# Nanobody substitutions at a TonB C-terminal domain

A tyrosine in a helix near the start of the target chain offers a binder both an aromatic ring to pack against and a backbone to hydrogen bond with. The target is a bacterial TonB C-terminal domain-containing protein, possibly a single domain of it, and the binder is a nanobody (VHH). All structures and binding effects described here come from computation, not experiment.

Target sequence: MFSDARYDAAYLHNPEPPYPPMSKKMRETGRVTLRVFVLASGSAGKVEIKNSSGFARLDESARTTVLEKWRFVPARRGNENVDAWVNLSVSFNLRS

Starting nanobody: EVQLVESGGGLVQAGGSLRLSCVASGITVEDNPIAWYRQPPGNERDWVATIVGDVVIYADSVKGRFTVSRDNAKNTLYLQMNSLEPEDTATYYCWDYDSKIWGQGTLVTVSS

In silico complex, binder last:
């Protein structure tokens, strides 16, 4: 029995990637899809951009935050934590 | 039905260590995401750490000084606090994310 890695539970306290100030000024918005290699320890081992938001600043904010700050419940095979890839998306939206 | 009981708080000098316990009933600590929080005097509760399965996640302010462990046979979580600072003074609580039950808290006072 296999279960995917989890990243969106409130108990993980994963911070939202910061909205880059220049991106706010230029009104850049979008969605970044990341491909994350989640280690059995619950850390991100690799983070790759799968689908760009169209703006490098947004992409880099999402990538670095997930790599450096996010923790995961790792994927499981039976009762064992295993390394596995997971896809996740980060959205940058303006509230004005 | 769900109950969490913290213990082990007390007065300790800066630089010292203290180990807190959280004994659970009505839930299994191995199967539930459970957190340590703390409430400094006159302030809101702050997240300290979460344990879920084999993964422990720490707030930046306590990384490297605090360690969470679990004894499944005793249905107990521990918080080992090292290199304590006066800013660590707070009432420490454990909290079960699924049942949303808090313990009663245990007071830790760190004197300079």

Residues are numbered sequentially along each chain, not by an antibody scheme. In the starting model, the tyrosine, target Y11, is contacted by binder P33 in CDR1, T50 and V52 in CDR2, and Y97 in CDR3. Binder Y97 and framework W47 hydrogen bond to target H13, while CDR2 also reaches target L12, R71, V73 and P74. Each mutant is made from and compared with the current lead, initially this starting design.

## I57W

The I57W mutant is a poorer predicted binder than the starting design. Binder I57, in CDR2, packs against target L12 and R71, whereas the tryptophan version cannot be placed on the target with confidence. The large indole ring may not fit this arrangement of the interface, and the isoleucine stays.

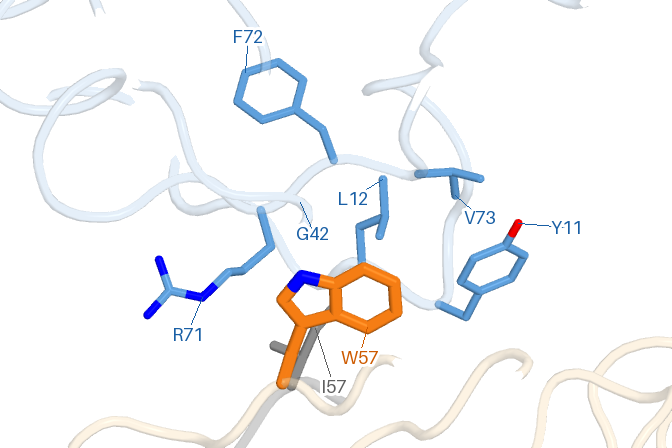
I57W near target Y11, L12, R71 and F72, with the old side chain in gray, the new one in orange and target residues in blue. These views use one predicted model apiece and draw its polar contacts as dashes; the discussion ignores those that don't recur across predictions.

## V55P and Y97F

Combining V55P with Y97F gives a poorer predicted binder, and neither is kept. In the current lead, binder V55 rests on target P74, and binder Y97 packs on target Y11 and hydrogen bonds to H13. The mutant has no reliable binding mode. Proline restricts the CDR2 backbone and phenylalanine lacks the tyrosine hydroxyl, but their effects cannot be separated.

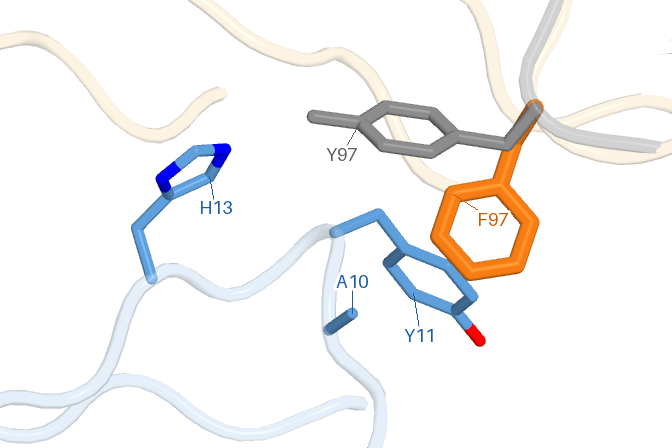
Y97F, laid onto the earlier design's pose, beside target A10, Y11 and H13.

## G53R

G53R yields a better predicted binder and becomes the current lead. The CDR2 glycine makes no consistent contact, while the arginine packs against target R76. This brings positive charges close together, but arginines can stack through their flat guanidinium groups and aliphatic stems. The added packing apparently outweighs any repulsion.

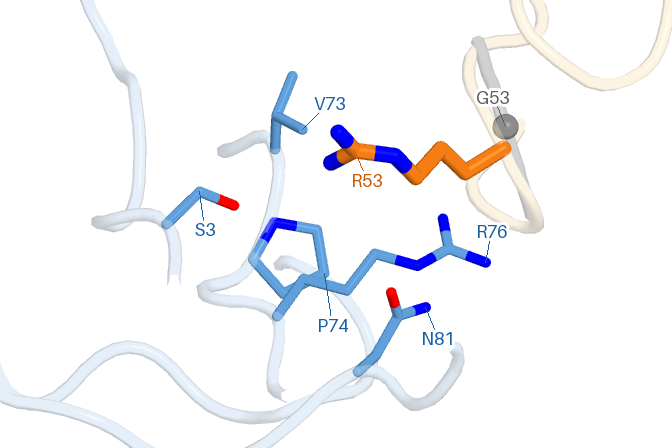
G53R with target V73, P74, R76 and N81.

## I57W with R53 present

On the new lead, I57W makes a far poorer predicted binder. The packing of binder I57 against target L12 and R71 again gives way to an uncertain pose. Binder R53 evidently does not help accommodate the ring, and the substitution is dropped.

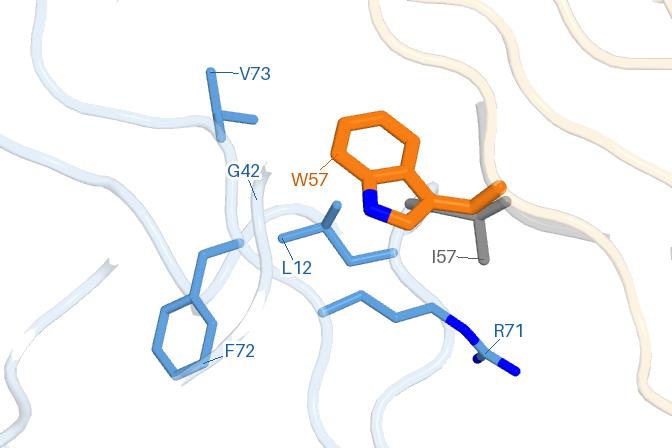
I57W with target L12, G42, R71, F72 and V73.

## V56I

With V56I, predicted binding is essentially unchanged, so the current lead stands. Binder V56 hydrogen bonds to target R71 through its backbone, whereas the isoleucine only grazes R71. The extra carbon finds nothing new to pack against, and the backbone bond seems to matter little.

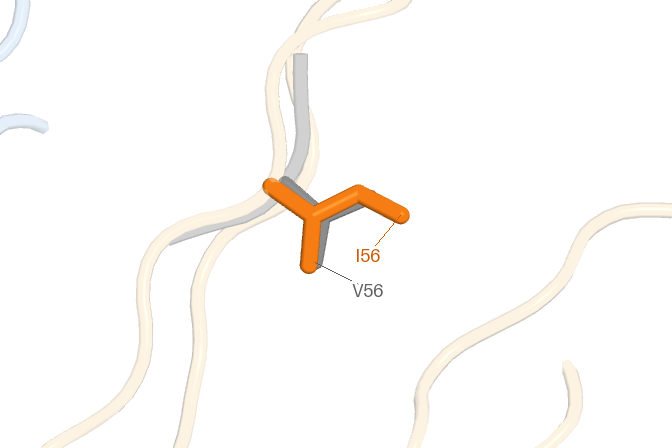
V56I, with no target residue close enough to be drawn.

## R53A and I57K

The double mutant R53A, I57K is a much poorer predicted binder and is discarded. It replaces the binder side chains that pack on target R76 and on L12 and R71, and no dependable pose remains. Alanine is probably too short to reach R76, and lysine would put a positive charge near R71. Either change or both could be responsible.

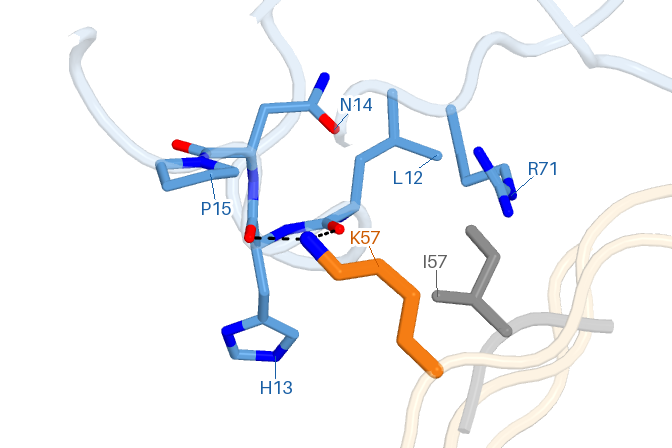
I57K with target L12, H13, P15 and R71.

## D54G

D54G produces a better predicted binder and is carried forward. The CDR2 aspartate only brushes target N81, and the glycine has no persistent contact, so the gains lie elsewhere. Binder D31 forms a salt bridge with target R76 and binder R53 gains a hydrogen bond to target N81, although binder W47 loses its hydrogen bond to target H13. Glycine may give the loop the freedom to seat its neighbours more favorably.

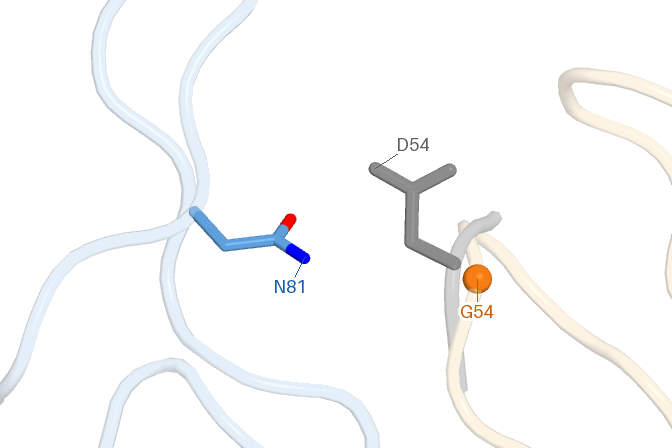
D54G beside target N81.

## I57W with R53 and G54 present

Here I57W gives a far poorer predicted binder than the current lead. Binder I57 still lies against target L12 and R71, and the tryptophan mutant finds no convincing placement. Any flexibility supplied by binder G54 appears insufficient for the ring, so I57 is retained.

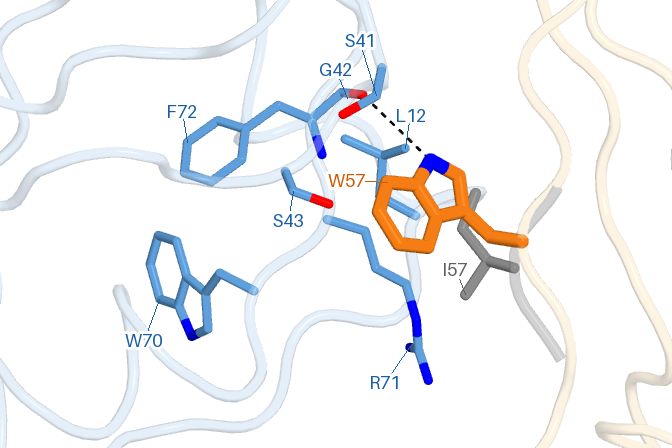
I57W with target L12, G42, S43, W70, R71 and F72.

## R53N

The R53N mutant is a poorer predicted binder and is not adopted. In the current lead, binder R53 packs on target V73 and R76, hydrogen bonds to the P74 backbone, and bonds to N81 through both side chain and backbone. Asparagine keeps only the R76 packing and the backbone bond to N81, and the salt bridge from binder D31 to target R76 also disappears. In this background, the shorter reach seems to cost contacts that nothing replaces.

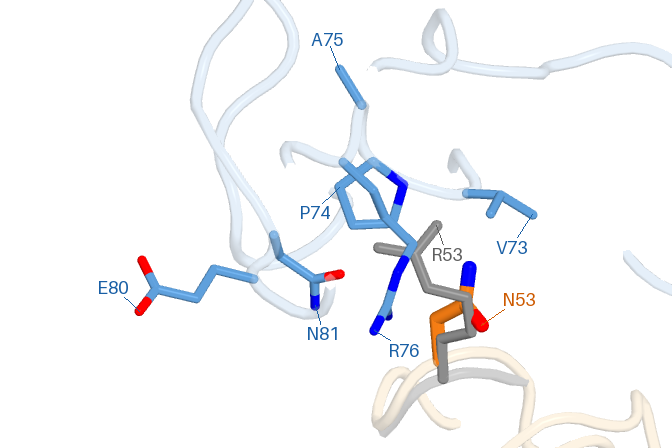
R53N with target V73, P74, R76 and N81.

## Y97M

Y97M results in a much poorer predicted binder, and the tyrosine stays. Binder Y97 packs against target Y11 in the current lead, but the methionine mutant has no trustworthy pose. A flexible hydrophobic chain apparently cannot stand in for the ring here, though there are no contacts to show why.

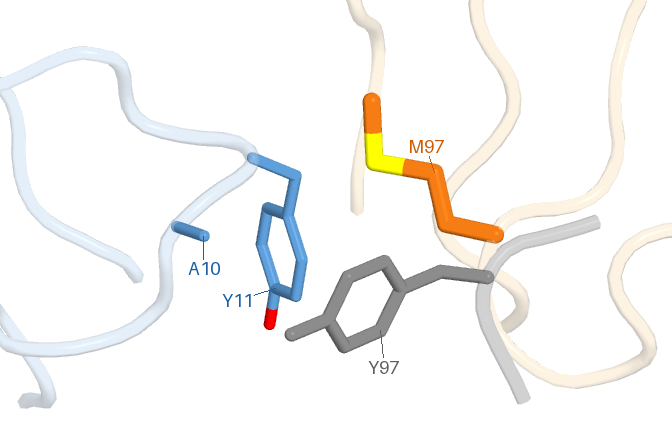
Y97M beside target A10 and Y11.

## T50A

A poorer predicted binder comes of T50A, which is set aside. Binder T50 both packs on target Y11 and hydrogen bonds to its backbone, while alanine makes only a glancing contact. Threonine probably suits this spot because one small side chain supplies a hydroxyl for the backbone and a methyl group for packing.

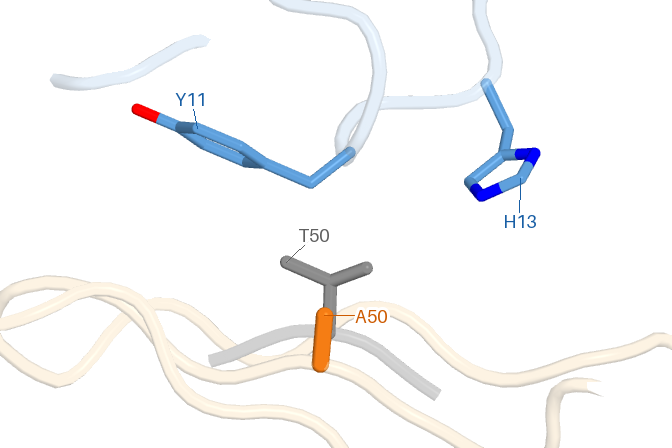
T50A with target Y11 and H13.

## Y97G

The Y97G mutant is a better predicted binder and takes over as the current lead. Glycine retains almost none of the tyrosine's packing on target Y11, but binder W95 now packs against that residue. Removing the side chain may clear the way for this tryptophan. That would also fit the methionine result, since methionine gives up the ring while still occupying space.

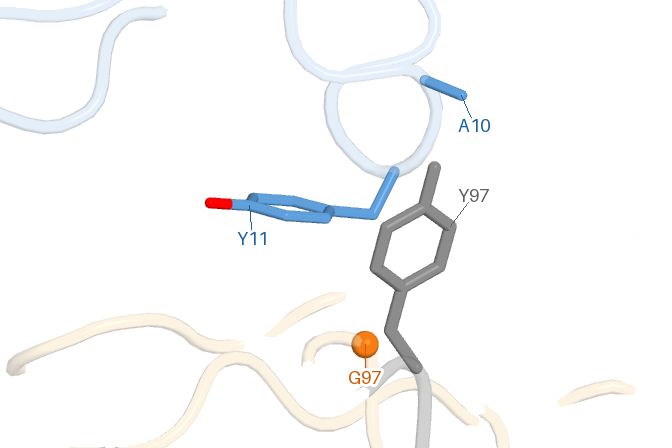
Y97G beside target A10 and Y11.

## I57W with R53, G54 and G97 present

In this background, I57W is neither a better nor a poorer predicted binder, and the current lead keeps I57. The tryptophan now has a defined position, giving up target L12 to pack on G42, S43 and R71 and hydrogen bond to the F72 backbone. In the binder framework, Y37 gains packing and a hydrogen bond with target H13, and W47 packs on target R71. Offsetting this, binder D31 loses its salt bridge with target R76, and binder V55 leaves target G42.

Only Y97G distinguishes this mutant from the preceding I57W mutant. The change in CDR3 therefore appears to let the interface accept a tryptophan in CDR2.

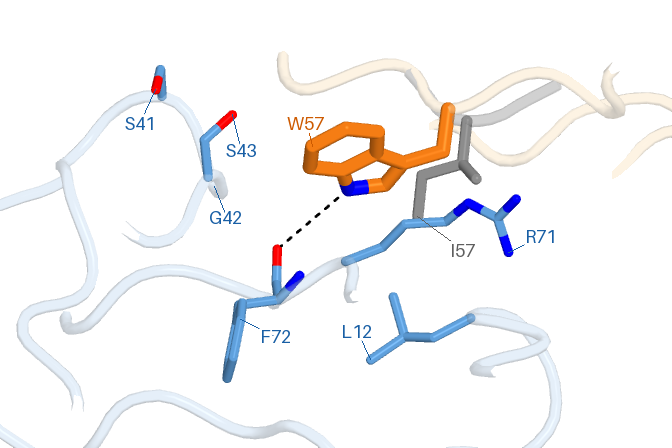
I57W with target L12, G42, S43, R71 and F72.

## R53G and V56I

Together, R53G and V56I make a poorer predicted binder, and both are dropped. Binder G53 keeps the backbone hydrogen bond to target N81 but loses the arginine's packing on R76 and its bond to the P74 backbone. The salt bridge from binder D31 goes too, as does the faint contact of binder residue 56 with target R71. Because V56I alone was neutral in an earlier lead, R53G is the likelier cause, though it is not isolated here.

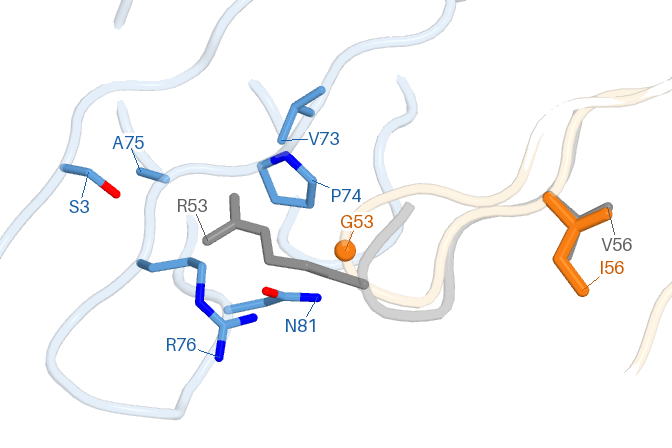
The R53G, V56I mutant with target V73, P74, R76 and N81.

## R53P and G97F

Pairing R53P with G97F gives a far poorer predicted binder, leaving the current lead in place. Binder R53 engages target P74, R76 and N81, and binder G97 lightly touches target Y11, but the mutant's position is unresolved. Proline could disturb the backbone that bonds to N81, and phenylalanine could crowd binder W95. The result does not distinguish these possibilities.

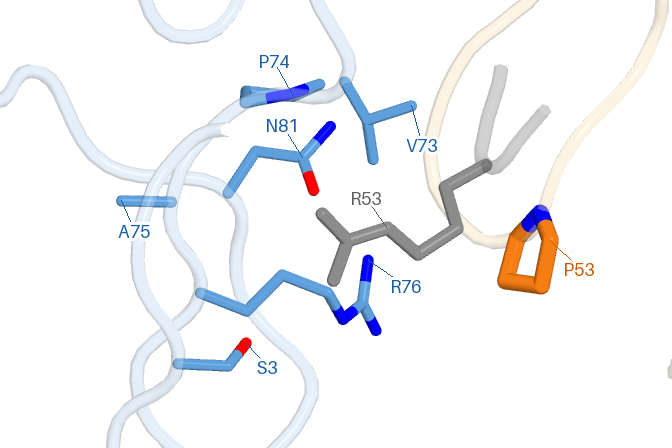
R53P with target V73, P74, R76 and N81.

## R53N and I57W

The R53N, I57W mutant is a better predicted binder and becomes the current lead, with a shifted pose. Binder N53 gives up the bond to the target P74 backbone but keeps the packing on R76 and the backbone bond to N81, without placing a positive charge beside R76. Binder W57 leaves target L12, packs on G42 and R71, and hydrogen bonds to the F72 backbone. Binder Y37 again engages target H13 and binder W47 meets target R71, while the D31 salt bridge and the contact of binder V55 with target G42 are lost.

I57W alone was neutral on the same lead, and R53N alone was unfavorable on an earlier one, so the gain appears to depend on the combination. The contacts resemble those with I57W alone and do not fully explain it. One possibility is that, once W57 is seated and the salt bridge is gone, a neutral residue sits more comfortably beside target R76.

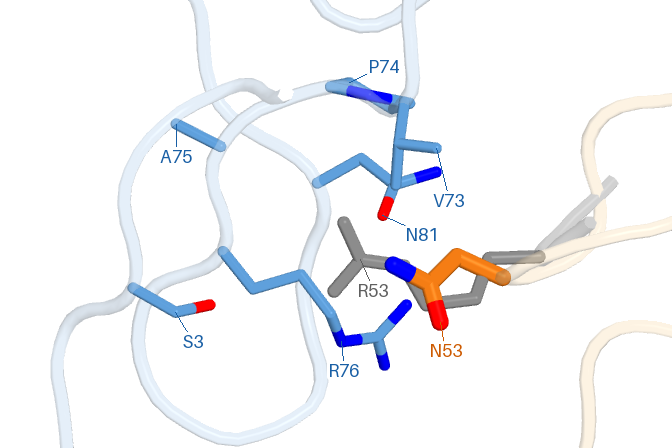
R53N with target V73, P74, R76 and N81.

## The resulting design

The best design overall carries G53N, D54G, I57W and Y97G relative to the start. It is a far better predicted binder than the starting nanobody, and its interface is modelled with confidence.

Final sequence: EVQLVESGGGLVQAGGSLRLSCVASGITVEDNPIAWYRQPPGNERDWVATIVNGVVWYADSVKGRFTVSRDNAKNTLYLQMNSLEPEDTATYYCWDGDSKIWGQGTLVTVSS

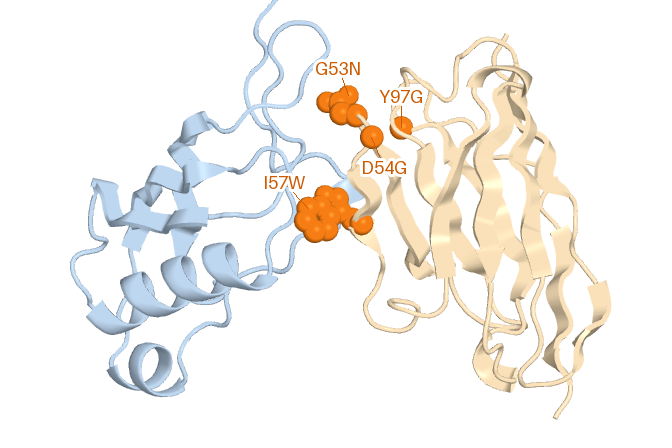
The whole final complex, with the target in pale blue, the binder in pale orange and the side chains that differ from the start as orange spheres.

## What the predictions favor at this site

The predictions favor surrounding target Y11 with nonpolar and aromatic surface, supplied by binder P33, V52 and W95, with T50 adding a hydroxyl for its backbone. Binder position 97 does best as glycine, apparently leaving room for W95. Target H13 is served by framework aromatics, with Y37 hydrogen bonding and both Y37 and W47 packing.

Along CDR2, binder V52 and V55 provide compact hydrophobic cover for target V73, P74 and S41, and glycine is preferred to aspartate at 54. Positions 53 and 57 are best chosen together. Arginine at 53 is favored alongside I57, while asparagine is favored alongside W57 and G97, and both pack on target R76 and bond to N81 through the backbone. W57 offers a broad ring for target G42 and R71 and a hydrogen bond to the F72 backbone.

The models argue against alanine at binder position 50, methionine at 97, and tryptophan at 57 while Y97 remains. Prolines at 53 or 55, alanine at 53, lysine at 57 and phenylalanine at 97 are also suspect, though each appears only in an unfavorable double mutant.